# Side-chain recognition of a fimbrial chaperone by a minibinder

The target is a fimbrial chaperone from Pseudomonadota, or possibly one domain of it.

Target sequence: MNSLMLSHILFRSSRIKTFLASLFAACSLQSHAATFTLENPTIIFNETDQRVAFNVKNDGESPMLLISKLEDLGEDKLSQRFLIAPPIARIDPGQSQQINFSLKKGAKLEHEYMLKASFEGVSQTGRGSLVMPVRQEIGFLVQAGAIPVSKTPWDNLKLSVKDKQLTLSNPSAHVIRLAPSVKLLPTNKMVALAHAYLMPGESRTVEIDDATDKIEIVPLSRYGLVLPAVTMPVQH

Starting binder sequence: PSLLERLERALKVAFGLENDSDFSDDALLNRSIVKIILEFAEDEIDKGEKTDDEIIALIASSASAVDPDIDQDEFKDFVNSLAN

The predicted pose of the binder on its target:
Amino acid sequence: MNSLMLSHILFRSSRIKTFLASLFAACSLQSHAATFTLENPTIIFNETDQRVAFNVKNDGESPMLLISKLEDLGEDKLSQRFLIAPPIARIDPGQSQQINFSLKKGAKLEHEYMLKASFEGVSQTGRGSLVMPVRQEIGFLVQAGAIPVSKTPWDNLKLSVKDKQLTLSNPSAHVIRLAPSVKLLPTNKMVALAHAYLMPGESRTVEIDDATDKIEIVPLSRYGLVLPAVTMPVQH
Amino acid sequence: PSLLERLERALKVAFGLENDSDFSDDALLNRSIVKIILEFAEDEIDKGEKTDDEIIALIASSASAVDPDIDQDEFKDFVNSLAN
């Protein structure tokens, strides 16, 4: 085989160059996948803020229209008190748009709220048409001015088991963010939750097959970052 | 005329779409932009959570954020003039 004798020298030089070229080509293709980038994975708004600025960058190669909205996740209609400026904007390629959130004057907040911020980018992909919508949704955490921020709000979580039903309760004034599953100990069985948060005053019940005295939760930070798992006792 | 009809007329004027025979790339793009802004406005009207003035202000700010040459106050005044 003539290629094996020659490939020692060509192999060392040629295969290194080929590998690097393939790696760069793969990285380039992957780097073109996103159309816009959000500044943070969560927006945090304190009631005492006049406004909170949030930046969105157009990573695409064409102009895009950005549509920004707030939606309530609970029964409260707190989103109606927020102003978004601007709610629709044009972002040219490589540019960023600042979206400003402000809270209209009204009743003082007595607890935290979680809302959903949604950002929809519509890009030009041809002559005179805006198409190819891309949507990203993140948490919008509203902090009450009179309530000190907690770094460990999951400490307030109450867990109980009765009649093969696990109840998670949040009696605190804080939003509790956690991975949308819990682990029953000692069986290590996973139980899904409907959402990755528990609002102040919310209780949630799920069916379980096995008795348990301890549950492992995975808390999330205020920004939605995964934190070390915590084992918590269950009341009966 | 309805609020949505007034907003449509004002957006067409603001984006230079009075000439129906203009099929330039800019005119086609601006028609797509106006369509998106009107769909947003229609959704806000249908929710029934905002006053007419609040909706007009949102649309004026959106038009200016798309094209900085569009003056928000002139846009609002034009929309209000169409109510008569």

All structures, and all judgments of whether a change strengthens, weakens or preserves binding, are computed rather than measured.

## 1. L29T/V66Y

Leu29, in binder helix 2, rests against target Gly128 and Leu130, while Val66, in helix 3, meets target Ala89 and Arg90. This mutant is predicted to be a far looser binder than the parent sequence, here the starting design, and is set aside. No reliable complex emerges. Either the smaller, polar threonine or the bulky tyrosine could spoil the fit.

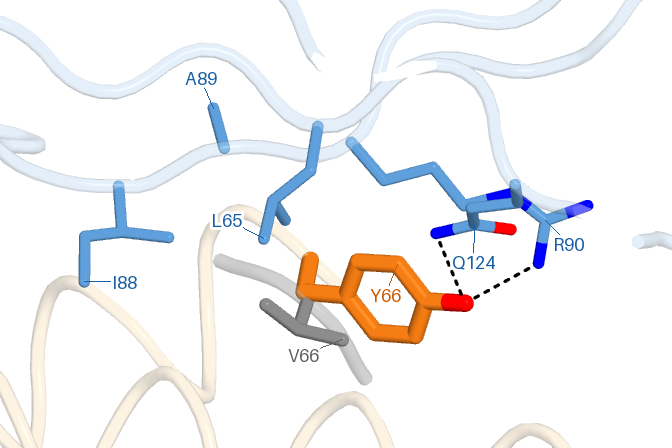
V66Y near target Leu65, Ile88, Ala89, Arg90 and Gln124, with the old side chain gray, the new one orange and target residues blue. In every panel, a dashed line is a polar contact in that particular model; the discussion ignores those that don't recur across predictions.

## 2. S32V/S62M

Binder Ser32, in helix 2, hydrogen-bonds to the backbone of target Gly128 and touches Leu130. Binder Ser62, in helix 3, lies against target Ile88. Predicted affinity falls steeply, and neither change is kept. The mutant has no dependable placement on the target. Valine cannot supply a hydroxyl bond, and methionine may need more room than serine's site offers.

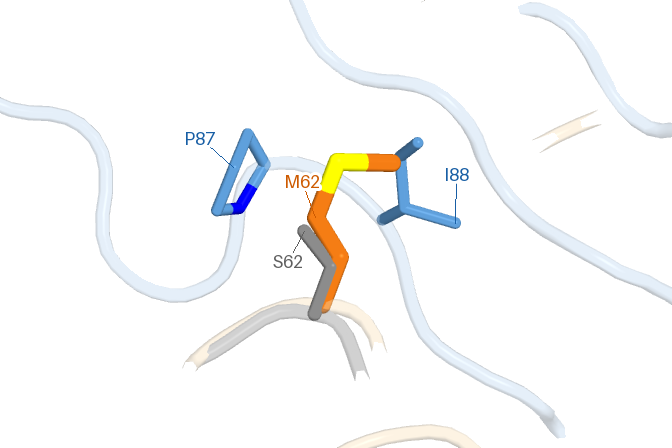
S62M beside target Pro87 and Ile88, overlaid on the parent pose.

## 3. S62A/A65Y

Both changes fall in binder helix 3, where Ser62 touches target Ile88 and Ala65 sits against target Pro86 and Ala89. The calculations indicate that the pair strongly disfavors complex formation, so the parent sequence stands. The binding mode is uncertain. Tyrosine may crowd a close approach that alanine allows, although the lost serine hydroxyl could matter too.

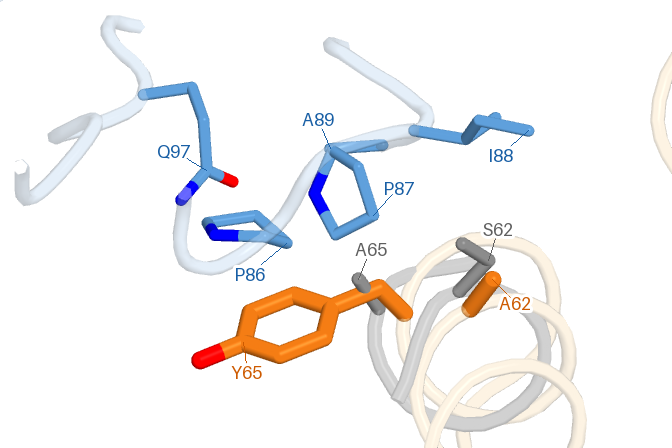
S62A/A65Y with target Pro86, Pro87, Ile88, Ala89 and Gln97.

## 4. D43Q/E49D

Asp43, in binder helix 2, only grazes target Lys69, and Glu49, in the following loop, leans on target Gln80. One would expect this mutant to bind about as tightly as the parent sequence, which is retained.

Gln43 hydrogen-bonds to target Lys69, and Asp49 still reaches Gln80. The binder moves, however, separating its Phe40 from target Lys69 and breaking the salt bridge from its Glu54 to target Lys104. The gain and losses may roughly cancel.

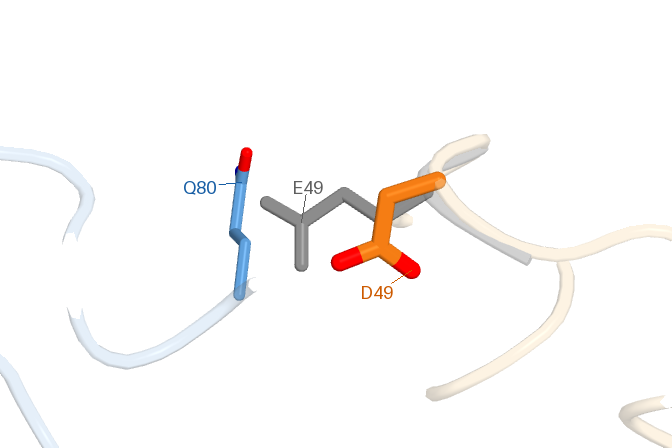
E49D beside target Gln80, with the old binder overlaid on the new pose.

## 5. S32Y

This change enlarges binder Ser32, which bonds to the backbone of target Gly128 and contacts Leu130. According to the predictions, S32Y likely disfavors complex formation, and it is dropped.

Tyr32 still touches target Leu130, but the hydrogen bond disappears, the pose moves and binder Phe40 leaves target Lys69. Tyrosine's hydroxyl probably lies too far from the helix to stand in for serine's. The valine tried earlier cannot make that bond either.

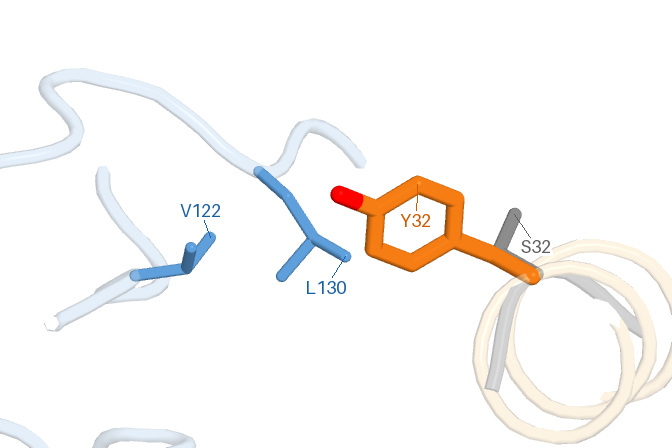
S32Y near target Val122 and Leu130, with the old binder overlaid on the new pose.

## 6. D25Y/I36V

In binder helix 2, Asp25 forms a salt bridge with target Arg127, and Ile36 nestles against target Leu65, Ile67 and Leu130. The resulting mutant is modelled as a much looser binder than the parent sequence and goes no further. It finds no trustworthy pose. Removing a charge and trimming a hydrophobic side chain are both plausible causes.

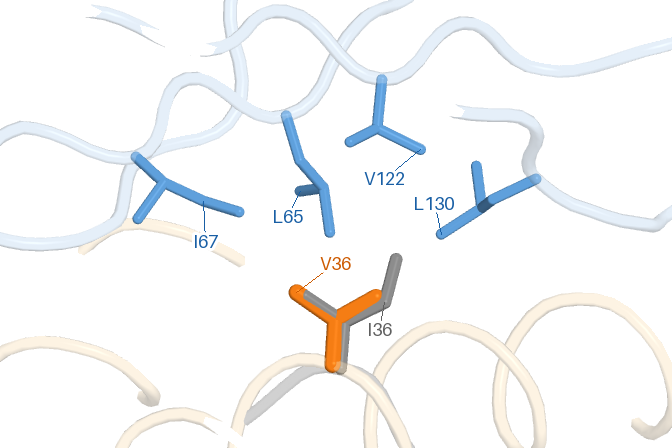
I36V among target Leu65, Ile67, Val122 and Leu130.

## 7. E49D

Here binder Glu49, the loop residue against target Gln80, is shortened on its own. Predicted affinity stays about the same, and the parent sequence is unchanged. Asp49 maintains the Gln80 contact, while binder Phe40 again parts from target Lys69. Either acidic side chain appears adequate here.

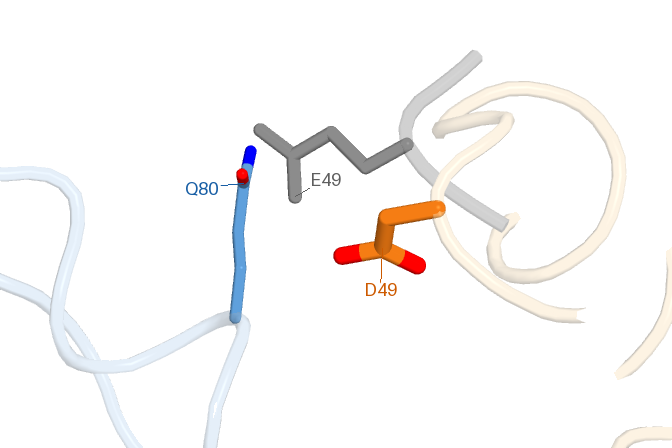
E49D next to target Gln80.

## 8. F40Y

Phe40, in binder helix 2, lies against target Lys69, Pro87 and Ile88. The calculations indicate that F40Y favors complex formation, and this mutant becomes the parent sequence.

Tyr40 holds on to target Pro87 and Ile88 but no longer touches Lys69. An aromatic ring suits the nonpolar proline and isoleucine, and a hydroxyl may make its exposed edge more comfortable in water. The contacts themselves do not explain the gain.

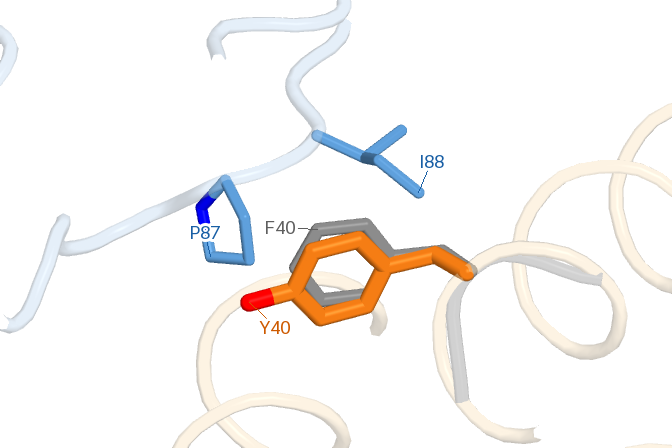
F40Y against target Pro87 and Ile88, with the old binder overlaid on the new pose.

## 9. E49K/S62T

In the new parent sequence, binder Glu49 touches and hydrogen-bonds to target Gln80, while binder Ser62 touches target Ile88 and bonds to its backbone. One would expect this mutant to bind far more weakly, and it is discarded.

Lys49 only brushes Gln80, and Thr62 meets Ile88 without the hydrogen bond. As the binder shifts, its Val66 gains target Leu65, but its Asp25, Ile37 and Lys50 lose target Arg127, Ile88 and Leu83, respectively. Charge reversal or threonine's extra methyl could each unsettle the interface.

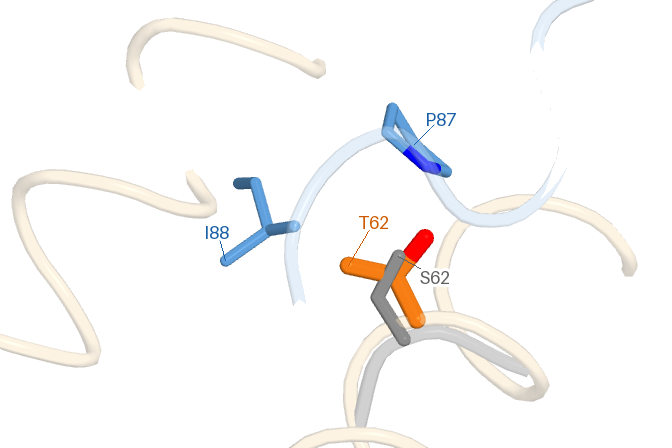
S62T beside target Pro87 and Ile88, with the old binder overlaid on the new pose.

## 10. Y40F/D43F

In binder helix 2, Tyr40 covers target Pro87 and Ile88, and Asp43 makes glancing contact with target Lys69. The pair is predicted to disfavor complex formation strongly, so Tyr40 and Asp43 stay.

Both phenylalanines touch target Lys69, and Phe40 keeps Pro87 and Ile88. In the altered pose, binder Val66 reaches target Leu65, but binder Asp25, Lys50 and Ser61 lose target Arg127, Leu83 and Pro86. Undoing F40Y presumably costs something, and a ring at position 43 may draw the binder away from its other partners.

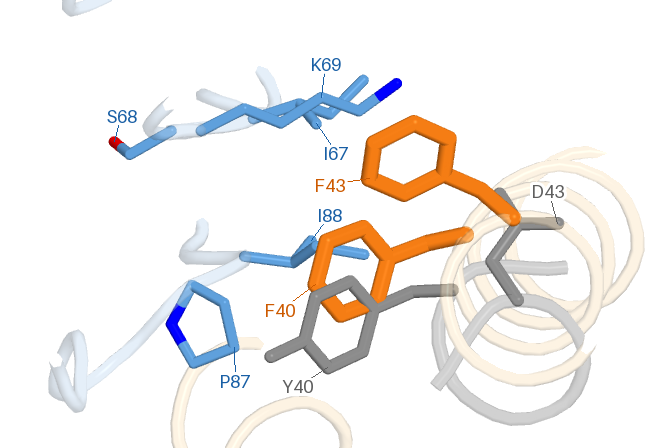
Y40F/D43F with target Ile67, Ser68, Lys69, Pro87 and Ile88.

## 11. D22N/D69E

Binder Asp22 and Asp69 lie in loops, and neither has a lasting contact with the target. This mutant is predicted to be a tighter binder than the parent sequence and takes its place.

Neither new residue engages the target consistently, so the contacts leave the improvement unexplained. Asparagine removes a negative charge and glutamate extends the reach of another, but their contributions cannot be separated.

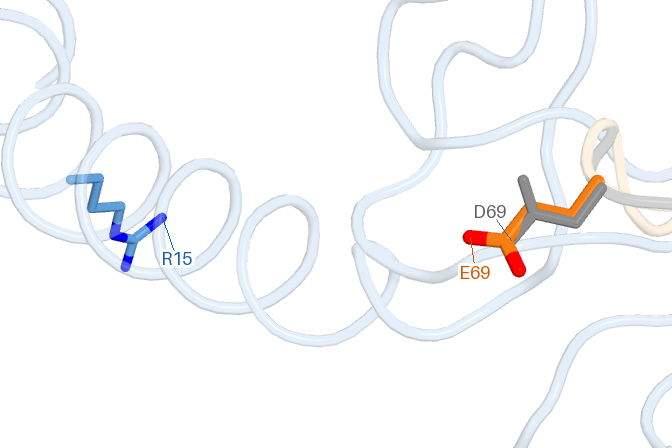
D69E in the vicinity of target Arg15.

## 12. E39D

Glu39, in binder helix 2, has no persistent partner on the target. Predicted affinity is essentially unchanged, and the change is not adopted here. The pose moves, but Asp39 also stays clear of the target, which suggests that side-chain length matters little at this position.

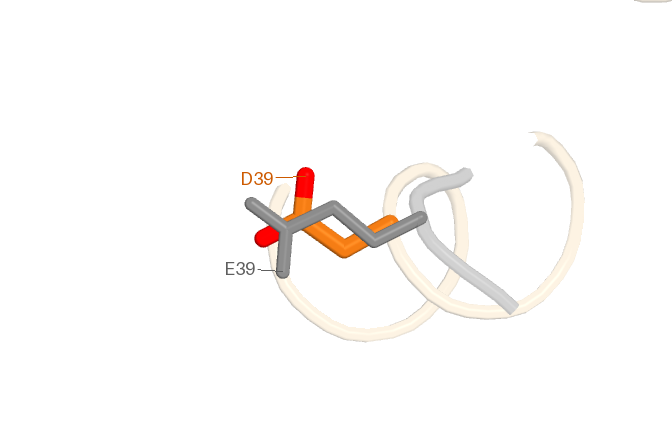
E39D, with no target residue near enough to be drawn.

## 13. I37Y

Ile37, in binder helix 2, sits against target Ile88. The calculations indicate that I37Y strongly disfavors complex formation, and isoleucine is retained. No credible bound arrangement is found. A long ring with a polar tip probably fits poorly where a compact aliphatic side chain meets the target.

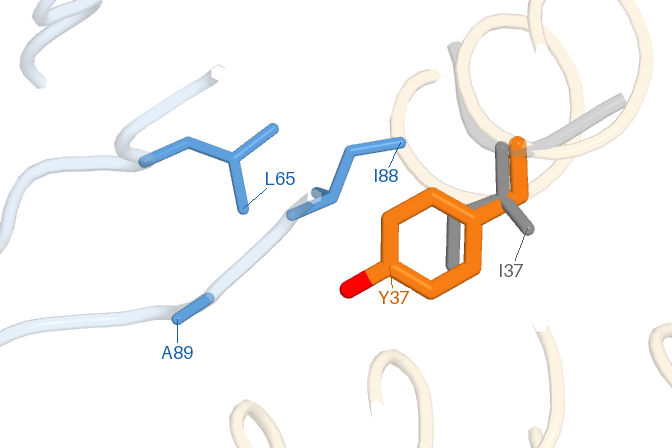
I37Y near target Leu65, Ile88 and Ala89, overlaid on the parent pose.

## 14. I36V/I37L

Binder Ile36 contacts target Leu65 and Ile67, and its neighbor Ile37 contacts target Ile88. One would expect this mutant to bind much more weakly than the parent sequence, which remains in place.

Val36 and Leu37 keep those partners, but the binder repositions. Its Ser32 gains target Leu130 and its Glu49 bonds to target Gln80. Meanwhile, its Glu49 loses a backbone hydrogen bond with target Lys104, its Glu54 no longer rests against that lysine, and its Lys50 leaves target Leu83. Small differences in hydrophobic shape seem able to disturb distant contacts, though either change could be responsible.

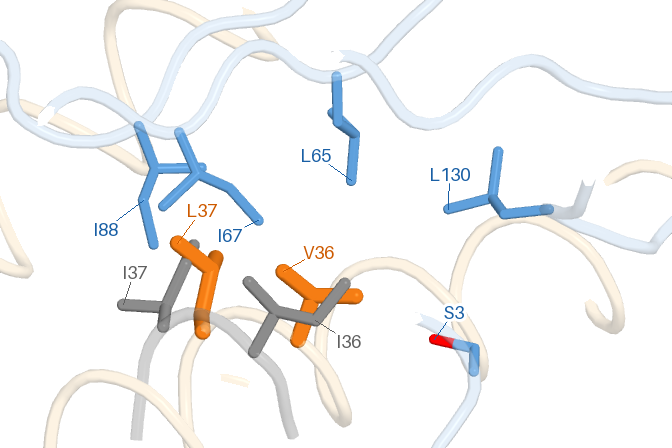
I36V/I37L with target Ser3, Leu65, Ile67, Ile88 and Leu130.

## 15. E49Q/E54A

Binder Glu49 touches target Gln80 and shares a backbone hydrogen bond with target Lys104. Glu54, in binder helix 3, lies along that lysine and forms a salt bridge with it. The modelling suggests that the pair greatly disfavors complex formation, and neither change is carried forward.

Gln49 scarcely reaches Gln80, and Ala54 has no regular partner. The pose slips, costing binder Lys50 and Ser61 their contacts with target Leu83 and Pro86, and binder Ser62 its bond to the Ile88 backbone. The two acids may together anchor the binder near Lys104.

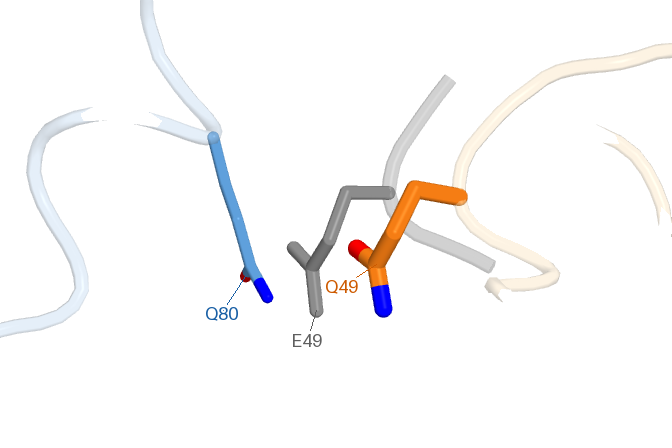
E49Q beside target Gln80.

## 16. L29F

Binder Leu29 touches target Gln124, Gly128 and Leu130, and its backbone hydrogen-bonds to that of Gly128. The mutant is predicted to be a looser binder than the parent sequence, so leucine stays. Phe29 preserves all these interactions, leaving no evident cause. The rigid ring may simply fit less well.

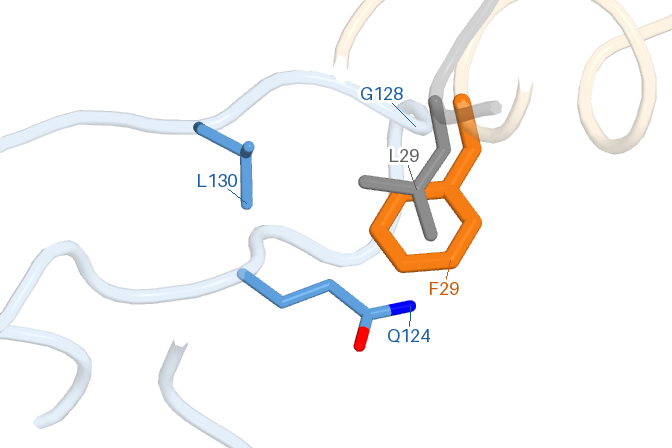
L29F against target Gln124, Gly128 and Leu130.

## 17. E39D/L58M

Binder Glu39 makes no sustained target contact, whereas Leu58, in helix 3, touches target Ala85. Predicted affinity goes up, and both changes are kept.

Asp39 remains out of contact, while Met58 now lies against target Leu83 and Pro87. In the adjusted pose, binder Tyr40 reaches target Lys69, and binder Lys50 hydrogen-bonds to the backbones of target Gln80 and Phe82. Because E39D alone is neutral in the same parent sequence, methionine is the likelier source of the gain, perhaps because its flexible chain adapts to this nonpolar surface.

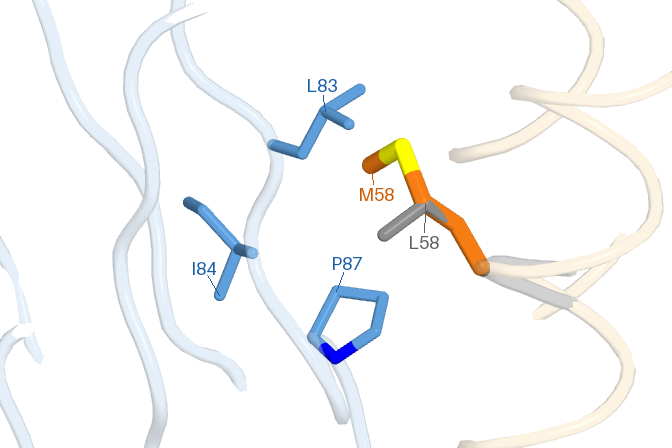
L58M near target Leu83, Ile84 and Pro87, with the old binder overlaid on the new pose.

## What the target asks of a binder

The best design carries D22N/E39D/F40Y/L58M/D69E. It is predicted to bind far better than the starting design, with a confidently modelled interface.

Final binder sequence: PSLLERLERALKVAFGLENDSNFSDDALLNRSIVKIILDYAEDEIDKGEKTDDEIIAMIASSASAVDPEIDQDEFKDFVNSLAN

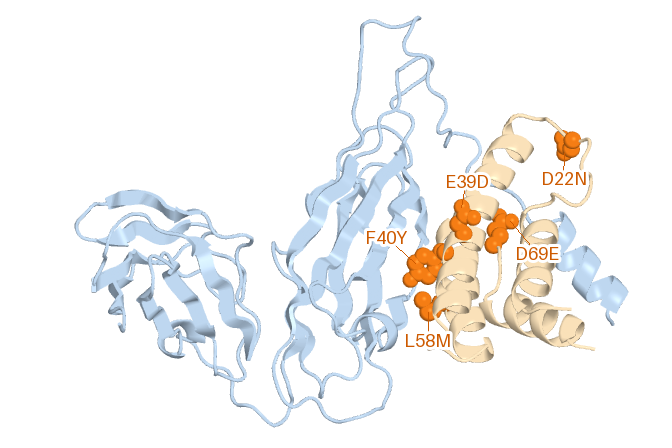
The whole final complex, with the target pale blue, the binder pale orange and side chains that differ from the start as orange spheres.

The predictions favor a closely fitted hydrophobic center over target Leu65, Ile67 and the stretch from Leu83 to Ala89. On the binder, this means isoleucines at 36 and 37, tyrosine at 40 against target Pro87 and Ile88, and methionine at 58 against target Leu83 and Pro87. Compact residues appear best along the rest of helix 3: binder Ser61 meets target Ala85 and Pro86, Ser62 bonds to the Ile88 backbone, and Ala65 and Val66 touch Ala89 while making backbone hydrogen bonds with Arg90.

Around this center, the predictions favor polar anchors: an acid at binder position 49 beside target Gln80, binder Glu54 paired with target Lys104, and binder Lys50 bonded to the target backbone. In the final model, binder Glu69 also forms a salt bridge with target Arg15, and binder Phe15 and Asp26 touch target Ile16 and Lys17, although none of these is tested alone.

The clearest changes to avoid are aromatic rings at binder positions 29, 32 and 37, each unfavorable by itself in the calculations, even though 29 and 32 are not among the final model's contacts. Evidence from paired changes also cautions against bulk at 43, 65 or 66, replacing Ser62, reshaping the isoleucines, and removing the acids at 25, 49 or 54.